Mutating a minibinder against Htaa protein

The target was Htaa protein from Actinocorallia, possibly a single domain of it.

Target sequence: MSGNAGGGLVWGLKASFLRYVTSAEGEIKVSDGADIAGSETEFLFPSGDEKGRFTGQVDFDAHGGMLKVTIADPWVEVAEDGKATLSVVNPAKLKTDRSQRITIADLGEIVPQGDGTAQASAALTMHGVWLLGNVYGPGDELDPVTFPWAG

Starting binder sequence: QVSSEEVRDFVEMYEEQLADFEAKMKKRKDKGGASAKKQRKFLKYLKSFIRQLEEREKLLAAQ

Folding the sequences together gives this model.
């Protein structure tokens, strides 16, 4: 078994955002089982109880705490029409109602990798733009997501 | 499509972040340092972003 609870979603978010946080004297903190993975530019969000649901939290802090961005409990979901999305807990509701979610990326085709994982490209939604502090535009390319996906 | 309620959530979240940060800046001893100046510049950016969100909320509520 891998070093986490049955694997997890691996995601770097966006390289330029990580550089932005660093250049703004910021920090990146992981919690709730999330960890830094791979080449230390990616985050691991452990598998949850259901297919496509992951747990863990990554907090980005920039500009001395003025910009705080939280990615918590990412979920990969596929709608009846085949459209795939990535959602997270609505950061405005983190303390009051973690059932409230926002979709932060539209995912491309979910492509099996031959090892029980799949990968999808990710493009920022308007909610994602606002989550990241309005420094990007809708449709901007994010890092691809890789996650356990048995089909 | 985003809803006006969802935009309101972001407005309130960023207003809280702004208020917390303004309180921290008020307590700083080094109010003229280079770091403080960069933070004031971002503060103006954040205020402008909040106004943009409020404008978006009004447009959505009018639909």
């Amino acid at each position: 078994m891998s070093g986490n609870a049955g694997g997890g979603l691996v995601w770097g978010l966006k390289a330029s955002f990580l550089r932005y946080v660093t250049s703004a004297e910021g920090e990146i903190k992981v919690s709730d089982g999330a960890d830094i993975a791979g080449s230390e530019t990616e985050f691991l969000f452990p598998s949850g109880d259901e297919k496509g649901r992951f747990t863990g939290q990554v907090d980005f802090d920039a500009h001395g705490g003025m910009l705080k961005v939280t990615i918590a409990d990412p979920w990969v979901e596929v709608a009846e029409d085949g459209k795939a999305t990535l959602s997270v807990v609505n950061p405005a509701k983190l303390k009051t109602d973690r059932s409230q979610r926002i979709t932060i990326a539209d995912l491309g085709e979910i492509v099996p990798q031959g090892d029980g994982t799949a990968q999808a490209s990710a493009a920022l939604t308007m909610h994602g733009v606002w989550l990241l502090g309005n420094v990007y535009g809708p449709g901007d390319e994010l890092d691809p997501v890789t996650f356990p996906w048995a089909g | 499509q985003v809803s006006s309620e969802e935009v309101r959530d972001f407005v309130e979240m960023y207003e809280e972040q702004l208020a917390d940060f303004e309180a921290k800046m008020k307590k700083r001893k080094d109010k003229g340092g280079a770091s403080a100046k960069k933070q004031r510049k971002f503060l103006k950016y954040l205020k402008s972003f909040i106004r943009q969100l409020e404008e978006r909320e009004k447009l959505l509520a009018a639909q």

All structures and outcomes described here were predicted by a model, and none was measured in a binding experiment.

1. The first variant changed the starting binder's Gln1 to His, Glu6 to Ala, Phe10 to Met and Gln52 to Asn. By the model, it was far less likely to bind, so the starting design remained the baseline. Ala6 could not keep the glutamate's hydrogen bond to target His127. Phe10 had rested against target Ile102, Trp130 and Leu131, of which Met10 retained only Ile102. Binder Asp9 also lost its hydrogen bond to target Asn90. Since positions 1 and 52 scarcely met the target, the changes at 6 and 10 were the likelier causes.

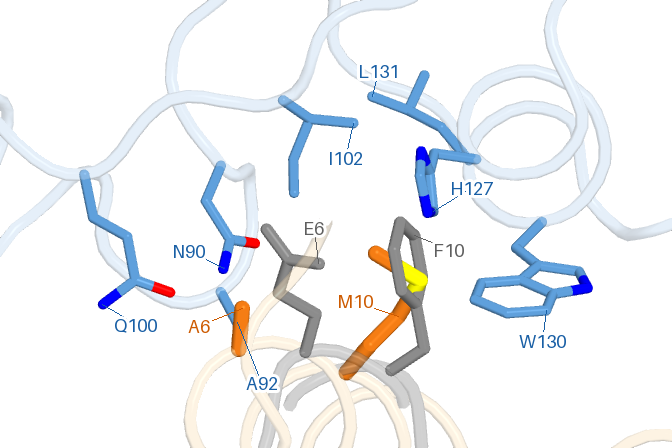
Phe10 to Met and Glu6 to Ala near target Ile102, His127, Trp130 and Leu131, with old side chains in gray, new ones in orange and target residues in blue. The close-ups each come from a single predicted structure, whose polar contacts are dashed; a bond that most other predictions lack is treated as absent in the text.

2. Leu43 to Lys was made in the binder's second helix. The modelled interface improved, and this variant became the baseline. Both side chains lay against target Met66, a contact that lysine can make with its hydrocarbon stem. In the first helix, binder Gln17 moved its hydrogen bond from the backbone of target Lys68 to that of Met66, and also packed against Met66. That rearrangement may have helped, although the contacts at position 43 did not themselves explain the gain.

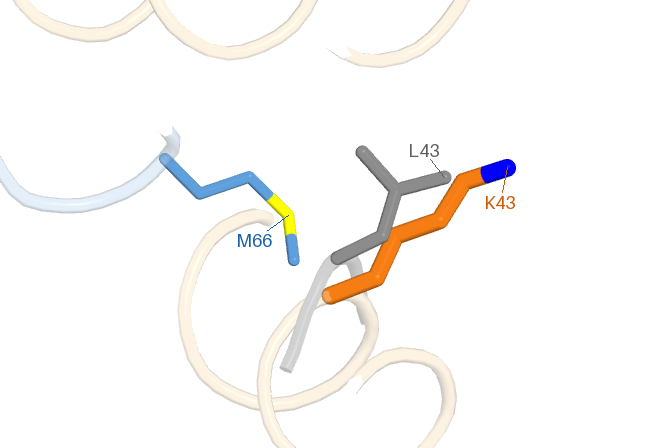
Leu43 to Lys beside target Met66.

3. Binder Phe49 to Tyr added a single hydroxyl group, and the modelled interface deteriorated sharply. Phenylalanine had packed against target Trp130, Gly133 and Asn134, whereas tyrosine lost the contact with Trp130. Binder Gln17 also returned its hydrogen bond to the backbone of target Lys68. The site probably had little room for a hydroxyl, which is costly to bury without a hydrogen-bonding partner. Phe49 was retained.

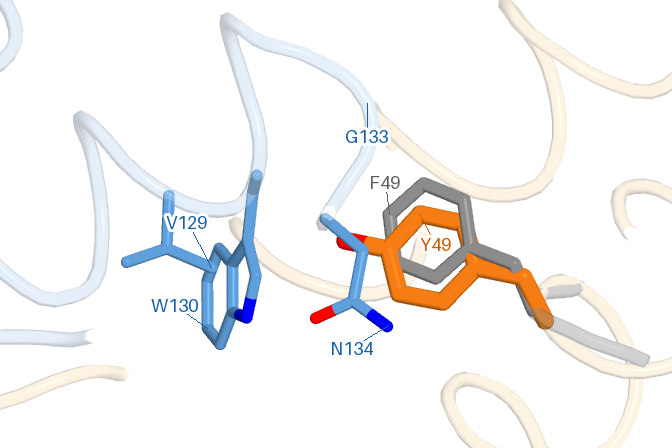
Phe49 to Tyr with target Trp130, Gly133 and Asn134.

4. With Tyr14 to Arg, the binder was less likely to bind, by the model, and the baseline stood. Tyr14 had formed hydrogen bonds to the backbone of target Trp130, Leu131 and Gly133. Arginine kept those to Trp130 and Leu131 but exchanged Gly133 for Lys68, while binder Gln17 lost its hold on target Met66. A flexible, charged side chain could thus supply similar bonds, but apparently fitted the site less well than a rigid aromatic ring.

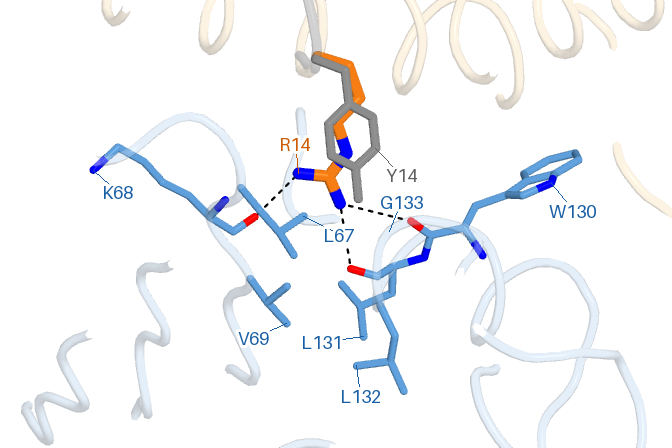
Tyr14 to Arg among target Lys68, Trp130, Leu131 and Gly133.

5. Changing binder Tyr45 to His left the modelled interface about as good as before, and the mutation was not kept. Histidine still lay against target Asn134 and Val135 and bonded to the backbone of Gly133, though it lost the tyrosine's hydrogen bond to the Asn134 backbone. A smaller ring seemed sufficient to cover this patch.

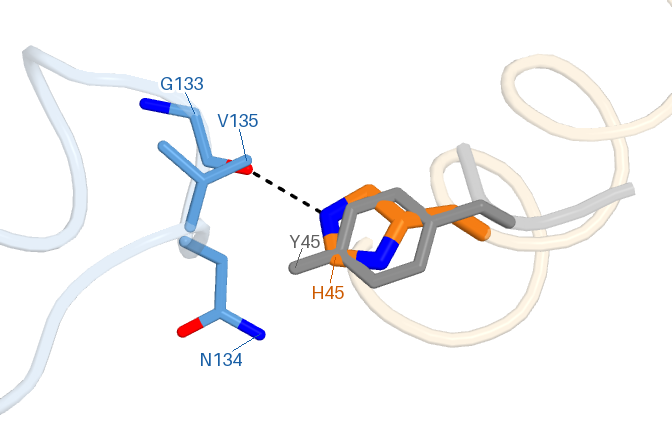
Tyr45 to His beside target Gly133, Asn134 and Val135.

6. Binder Lys38 to Arg made no appreciable difference to the predicted likelihood of binding. The lysine had only grazed target Ser23, while arginine reached target Glu25 and formed a salt bridge. Ion pairs at the edge of an interface often contribute little because water competes for both charges, which may have been the case here. The baseline kept its lysine.

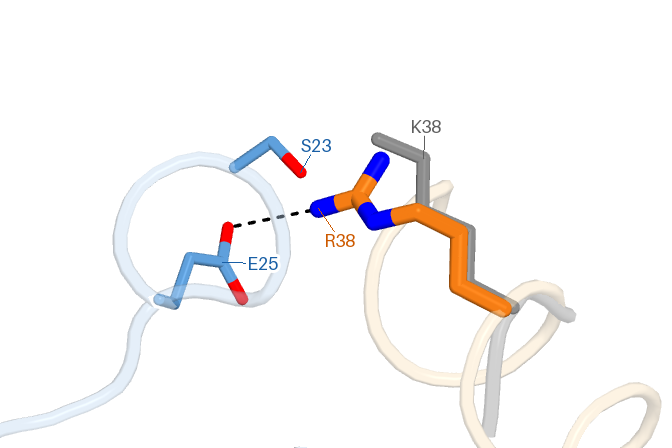
Lys38 to Arg near target Ser23 and Glu25.

7. The binder carrying Tyr45 to Phe was, by the model, about as likely to bind as the baseline, which stayed unchanged. Removing the hydroxyl abolished the hydrogen bonds to the backbone of target Gly133 and Asn134, but the ring still packed against Asn134 and Val135. Together with variant 5, this suggested that those bonds were dispensable. Packing by a ring was the feature that tyrosine, histidine and phenylalanine shared.

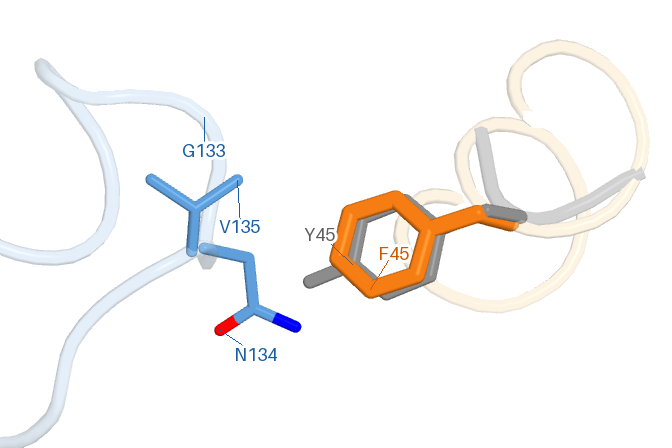
Tyr45 to Phe beside target Gly133, Asn134 and Val135.

8. Asp9 to Phe, Leu46 to Ala, Leu53 to Val and Arg56 to Lys were combined in the binder. It became far less likely to bind, by the model, and was discarded. No reliable placement on the target emerged, so only the old contacts offered clues. Asp9 had made a hydrogen bond to target Asn90 and a salt bridge to Lys93, neither of which a phenylalanine side chain can form. The other mutations reduced side chains that had covered target Met66 (Leu46) and Trp130 (Leu53 and Arg56). Their separate effects remained unknown.

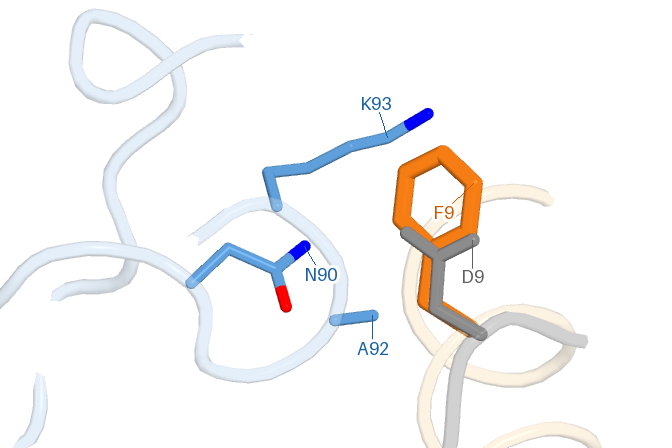
Asp9 to Phe, with target Asn90, Ala92 and Lys93.

9. Ser35 to Ala, Phe42 to Leu, Tyr45 to Arg and Leu53 to Val all lay in the binder's second helix. The modelled interface deteriorated severely, leaving the baseline in place. The model could not position this binder with confidence. The mutations removed the ring of Phe42, which had lain against target His63, Met66 and Leu67, and the ring of Tyr45, which had covered target Asn134 and Val135. They also shortened the side chain at 53, next to target Trp130. Lost packing was a plausible cause, but could not be traced to one mutation.

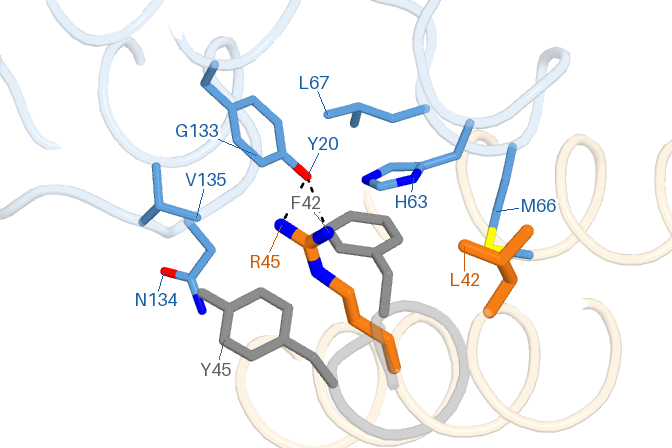
Tyr45 to Arg and Phe42 to Leu, with target His63, Met66, Leu67, Asn134 and Val135.

10. Together, binder Val2 to Leu, Met13 to Leu, Phe21 to His and Lys43 to Ala gave a variant that was less likely to bind, by the model. Leu2 added target Met126 to the valine's contacts with His127 and Trp130, and Leu13 still met target Pro91. His21 and Ala43 both stayed against target Met66, but His21 lost the phenylalanine's contact with Gly64. A more polar ring at 21 or the shortening at 43 may have outweighed the new contact. None of the mutations was carried forward.

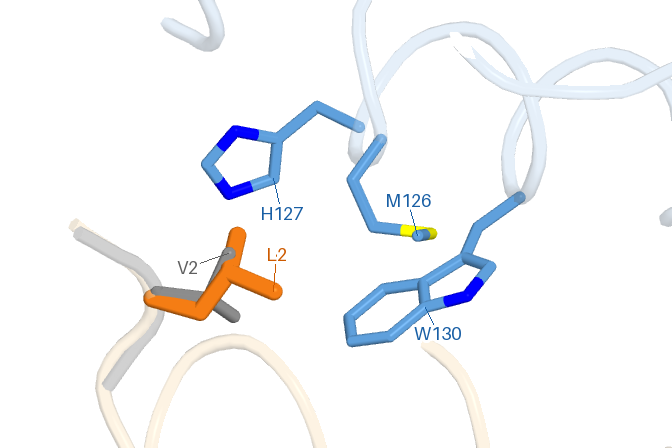
Val2 to Leu near target Met126, His127 and Trp130.

11. The binder next received Glu5 to Ala, Glu6 to Lys, Phe42 to Ala and Arg56 to His. Its modelled interface deteriorated, and the baseline was retained. Position 5 made no lasting target contact either way, and His56 still met target Trp130. Lys6, however, reversed the charge, lost the hydrogen bond to target His127 and only brushed His127 and Arg101. Ala42 kept target His63 but fell short of Met66 and Leu67. Binder Tyr14 also lost its bond to the backbone of target Gly133. The changes at 6 and 42 were the more probable causes.

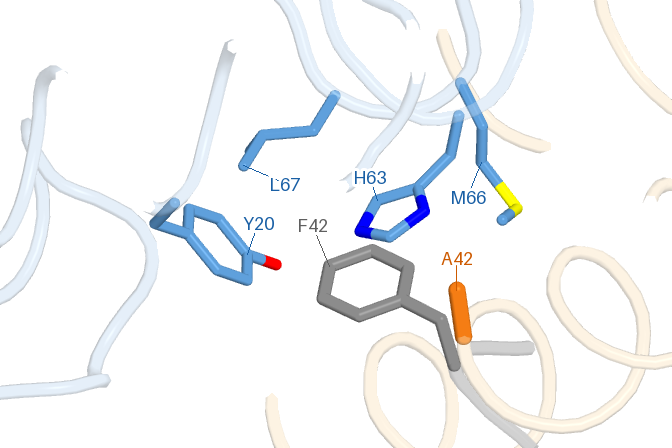
Phe42 to Ala with target His63, Met66 and Leu67.

12. Val2 to Ile, Phe10 to Trp, Lys38 to Leu and Gln52 to His made the binder less likely to bind, by the model, and were set aside. Ile2 preserved the valine's contacts, while positions 38 and 52 had little to do with the target. Trp10 spread beyond target Trp130 and Leu131 to Pro91, Ile102 and His127. At the same time, binder Asp9 lost target Asn90 and Ala92, and binder Gln17 stopped packing against target Met66. The bulky indole may have displaced its neighbours, although it was not tested alone.

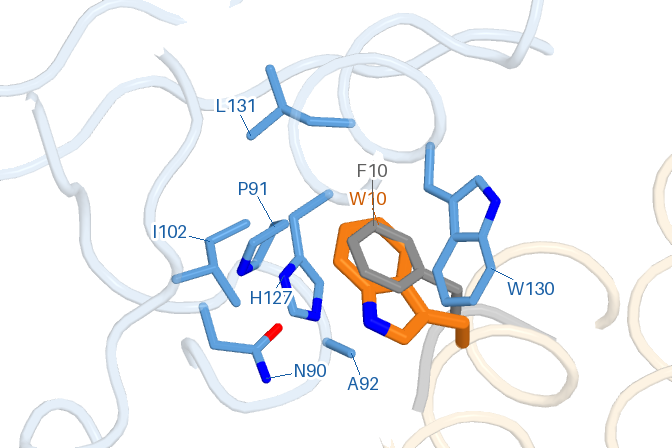
Phe10 to Trp among target Pro91, Ile102, His127, Trp130 and Leu131.

13. After binder Glu6 to Leu, Phe10 to Leu, Gln39 to Ser and Leu46 to Trp, the modelled interface deteriorated greatly, so the baseline held. Leu6 packed against target Ile102 and His127 but could not hydrogen-bond, Leu10 lost target Leu131, and Ser39 hardly reached the target. Trp46 extended from target Met66 to Leu67 and Gly133. Meanwhile, binder Tyr14 lost its bond to target Gly133, and binder Gln17 came away from target Met66. Crowding at 46 and poorer complementarity at 6 and 10 could each have contributed.

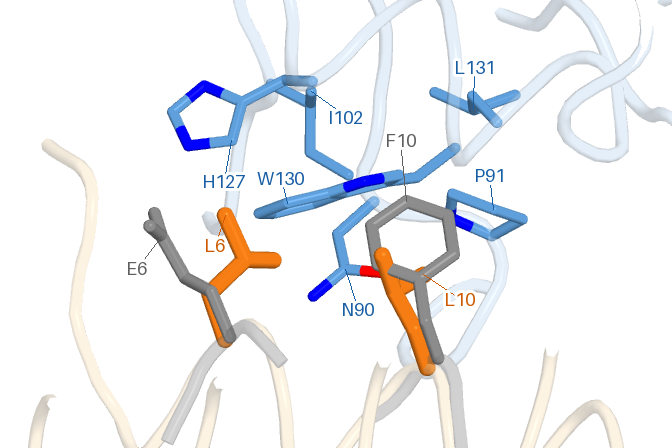
Phe10 to Leu and Glu6 to Leu near target Ile102, His127, Trp130 and Leu131.

14. Glu6 to Asp, Gln17 to Asn, Lys38 to Arg and Gln39 to Tyr were introduced together. By the model, this binder was more likely to bind, and it became the baseline. The shorter Asp6 and Asn17 preserved the hydrogen bonds to target His127 and the Met66 backbone, respectively, perhaps with less flexibility to lose on binding. Tyr39 packed against target His63, Gly64 and Met66, which the glutamine had only skimmed. Arg38 paired with target Glu25, and binder Lys24 gained a hydrogen bond to the backbone of target Gly64. Because Arg38 alone had been neutral in variant 6, the gain probably involved the other mutations, but none could be singled out.

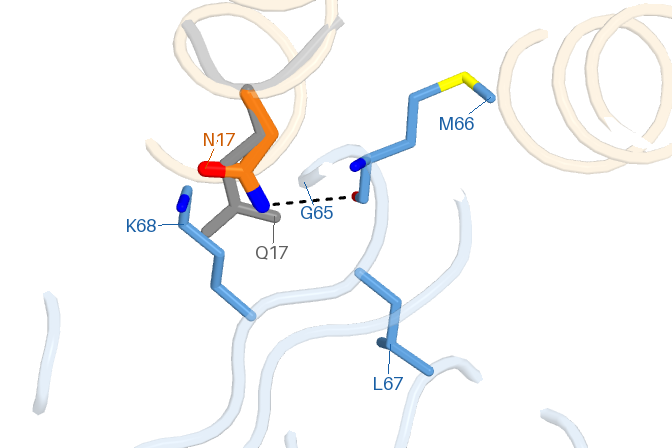
Gln17 to Asn beside target Met66 and Lys68.

15. Binder Val2 to Ile, Asp6 to Thr, Ser35 to Thr and Arg56 to Val left the predicted likelihood of binding essentially unchanged, and were not adopted. Ile2 matched the valine's packing against target Met126, His127 and Trp130, and Val56 still met Trp130. Thr6 stayed against His127 without a hydrogen bond, while Thr35 lost the serine's bond to target Glu25. Neither bond appeared essential in this setting, so the missing His127 bond was probably not the whole explanation for variants 1, 11 and 13.

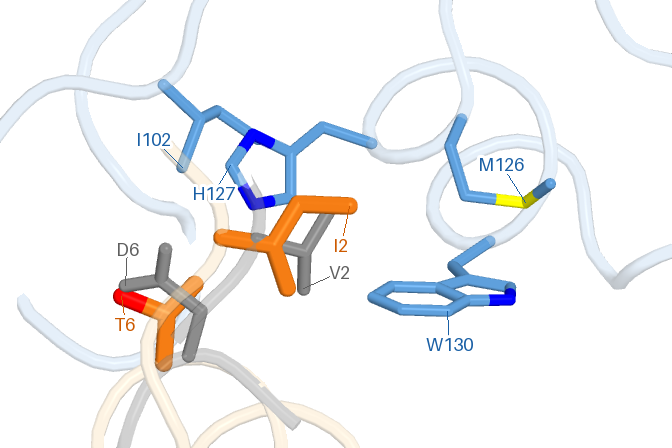
Val2 to Ile and Asp6 to Thr near target Met126, His127 and Trp130.

16. With binder Val2 to Ile, Ser3 to Thr, Lys43 to Gln and Leu59 to Ile, the modelled interface neither improved nor deteriorated appreciably. Positions 3 and 59 had no persistent target contacts, Ile2 again reproduced the valine's packing, and Gln43 lay against target Met66 as lysine had. A positive charge at 43 therefore seemed unnecessary. Hydrogen bonds from binder Lys24 to target Gly64 and from binder Ser35 to target Glu25 disappeared at no evident net cost. The baseline was kept.

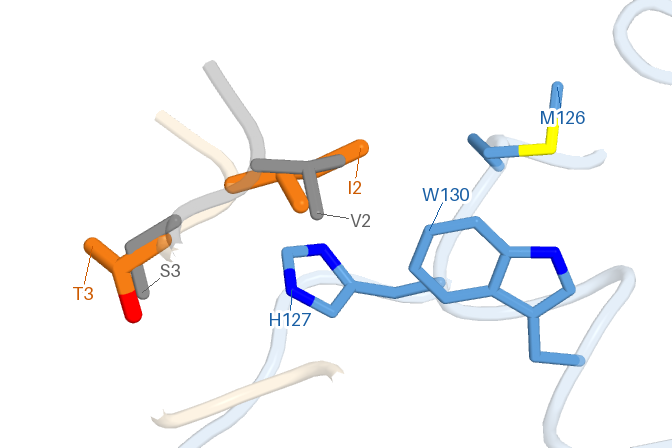
Val2 to Ile and Ser3 to Thr, with target Met126, His127 and Trp130.

17. Asp9 to Trp, Lys24 to Tyr, Tyr39 to Phe and Phe49 to Glu produced a binder that was far less likely to bind, by the model, and it was not retained. No dependable complex was predicted. Tryptophan could not reproduce the salt bridge between Asp9 and target Lys93, and glutamate put a charge where Phe49 had packed against target Trp130. Both were plausible causes, the latter in keeping with the site's intolerance of a hydroxyl in variant 3. Contributions from positions 24 and 39 could not be excluded.

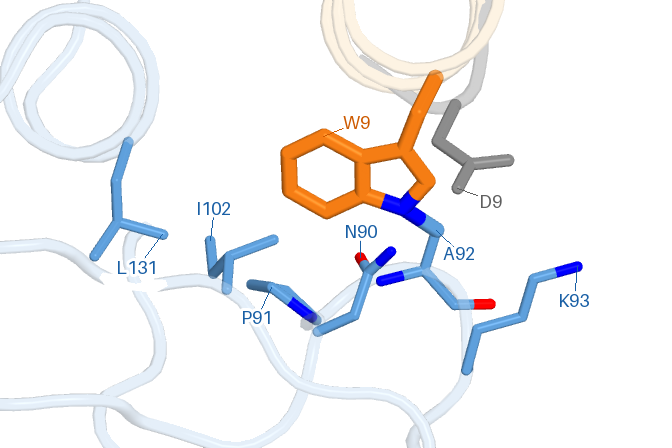
Asp9 to Trp, with target Asn90, Ala92 and Lys93.

Variant 14 was the best design overall. It carried Glu6 to Asp, Gln17 to Asn, Lys38 to Arg, Gln39 to Tyr and Leu43 to Lys. The model placed it confidently on the target and judged it more likely to bind than the starting design.

Final binder sequence: QVSSEDVRDFVEMYEENLADFEAKMKKRKDKGGASAKRYRKFKKYLKSFIRQLEEREKLLAAQ

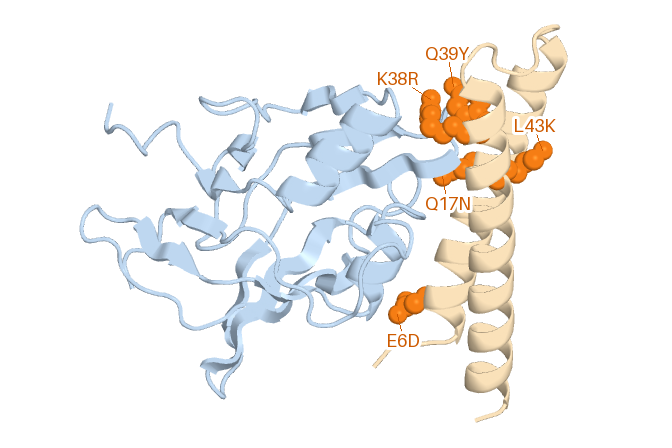
The final complex, with the target in pale blue, the binder in pale orange and side chains that differ from the start as orange spheres.

Against this target, the predictions favored close packing around Trp130 and Met66. Near target Trp130, the clearest preferences were for binder Phe49 and for Tyr14, which bonded to the target backbone. Phe10, Val2, Val7 and Leu53 supplied further nonpolar cover. Around target His63 to Leu67, the favored binder had aromatic rings at 21, 39 and 42, leucine at 46 and asparagine at 17 to bond to the Met66 backbone. A long polar side chain suited 43, with lysine preferred to leucine and glutamine apparently tolerated. Binder position 45 accepted tyrosine, phenylalanine or histidine against target Asn134 and Val135. The predictions also favored Asp9 opposite target Asn90 and Lys93, and accommodated a short polar residue at 6 beside target His127.

The changes most clearly disfavored in the binder were a hydroxyl on the ring at 49 and arginine at 14. Replacing Phe10 or Phe42, shortening Leu53, altering the size of Leu46, or placing an aromatic residue at 9 or a charge at 49 also accompanied poorer predictions, though only in combination with other mutations. Peripheral hydrogen bonds and the salt bridge to target Glu25 appeared to matter less than the fit of the central side chains.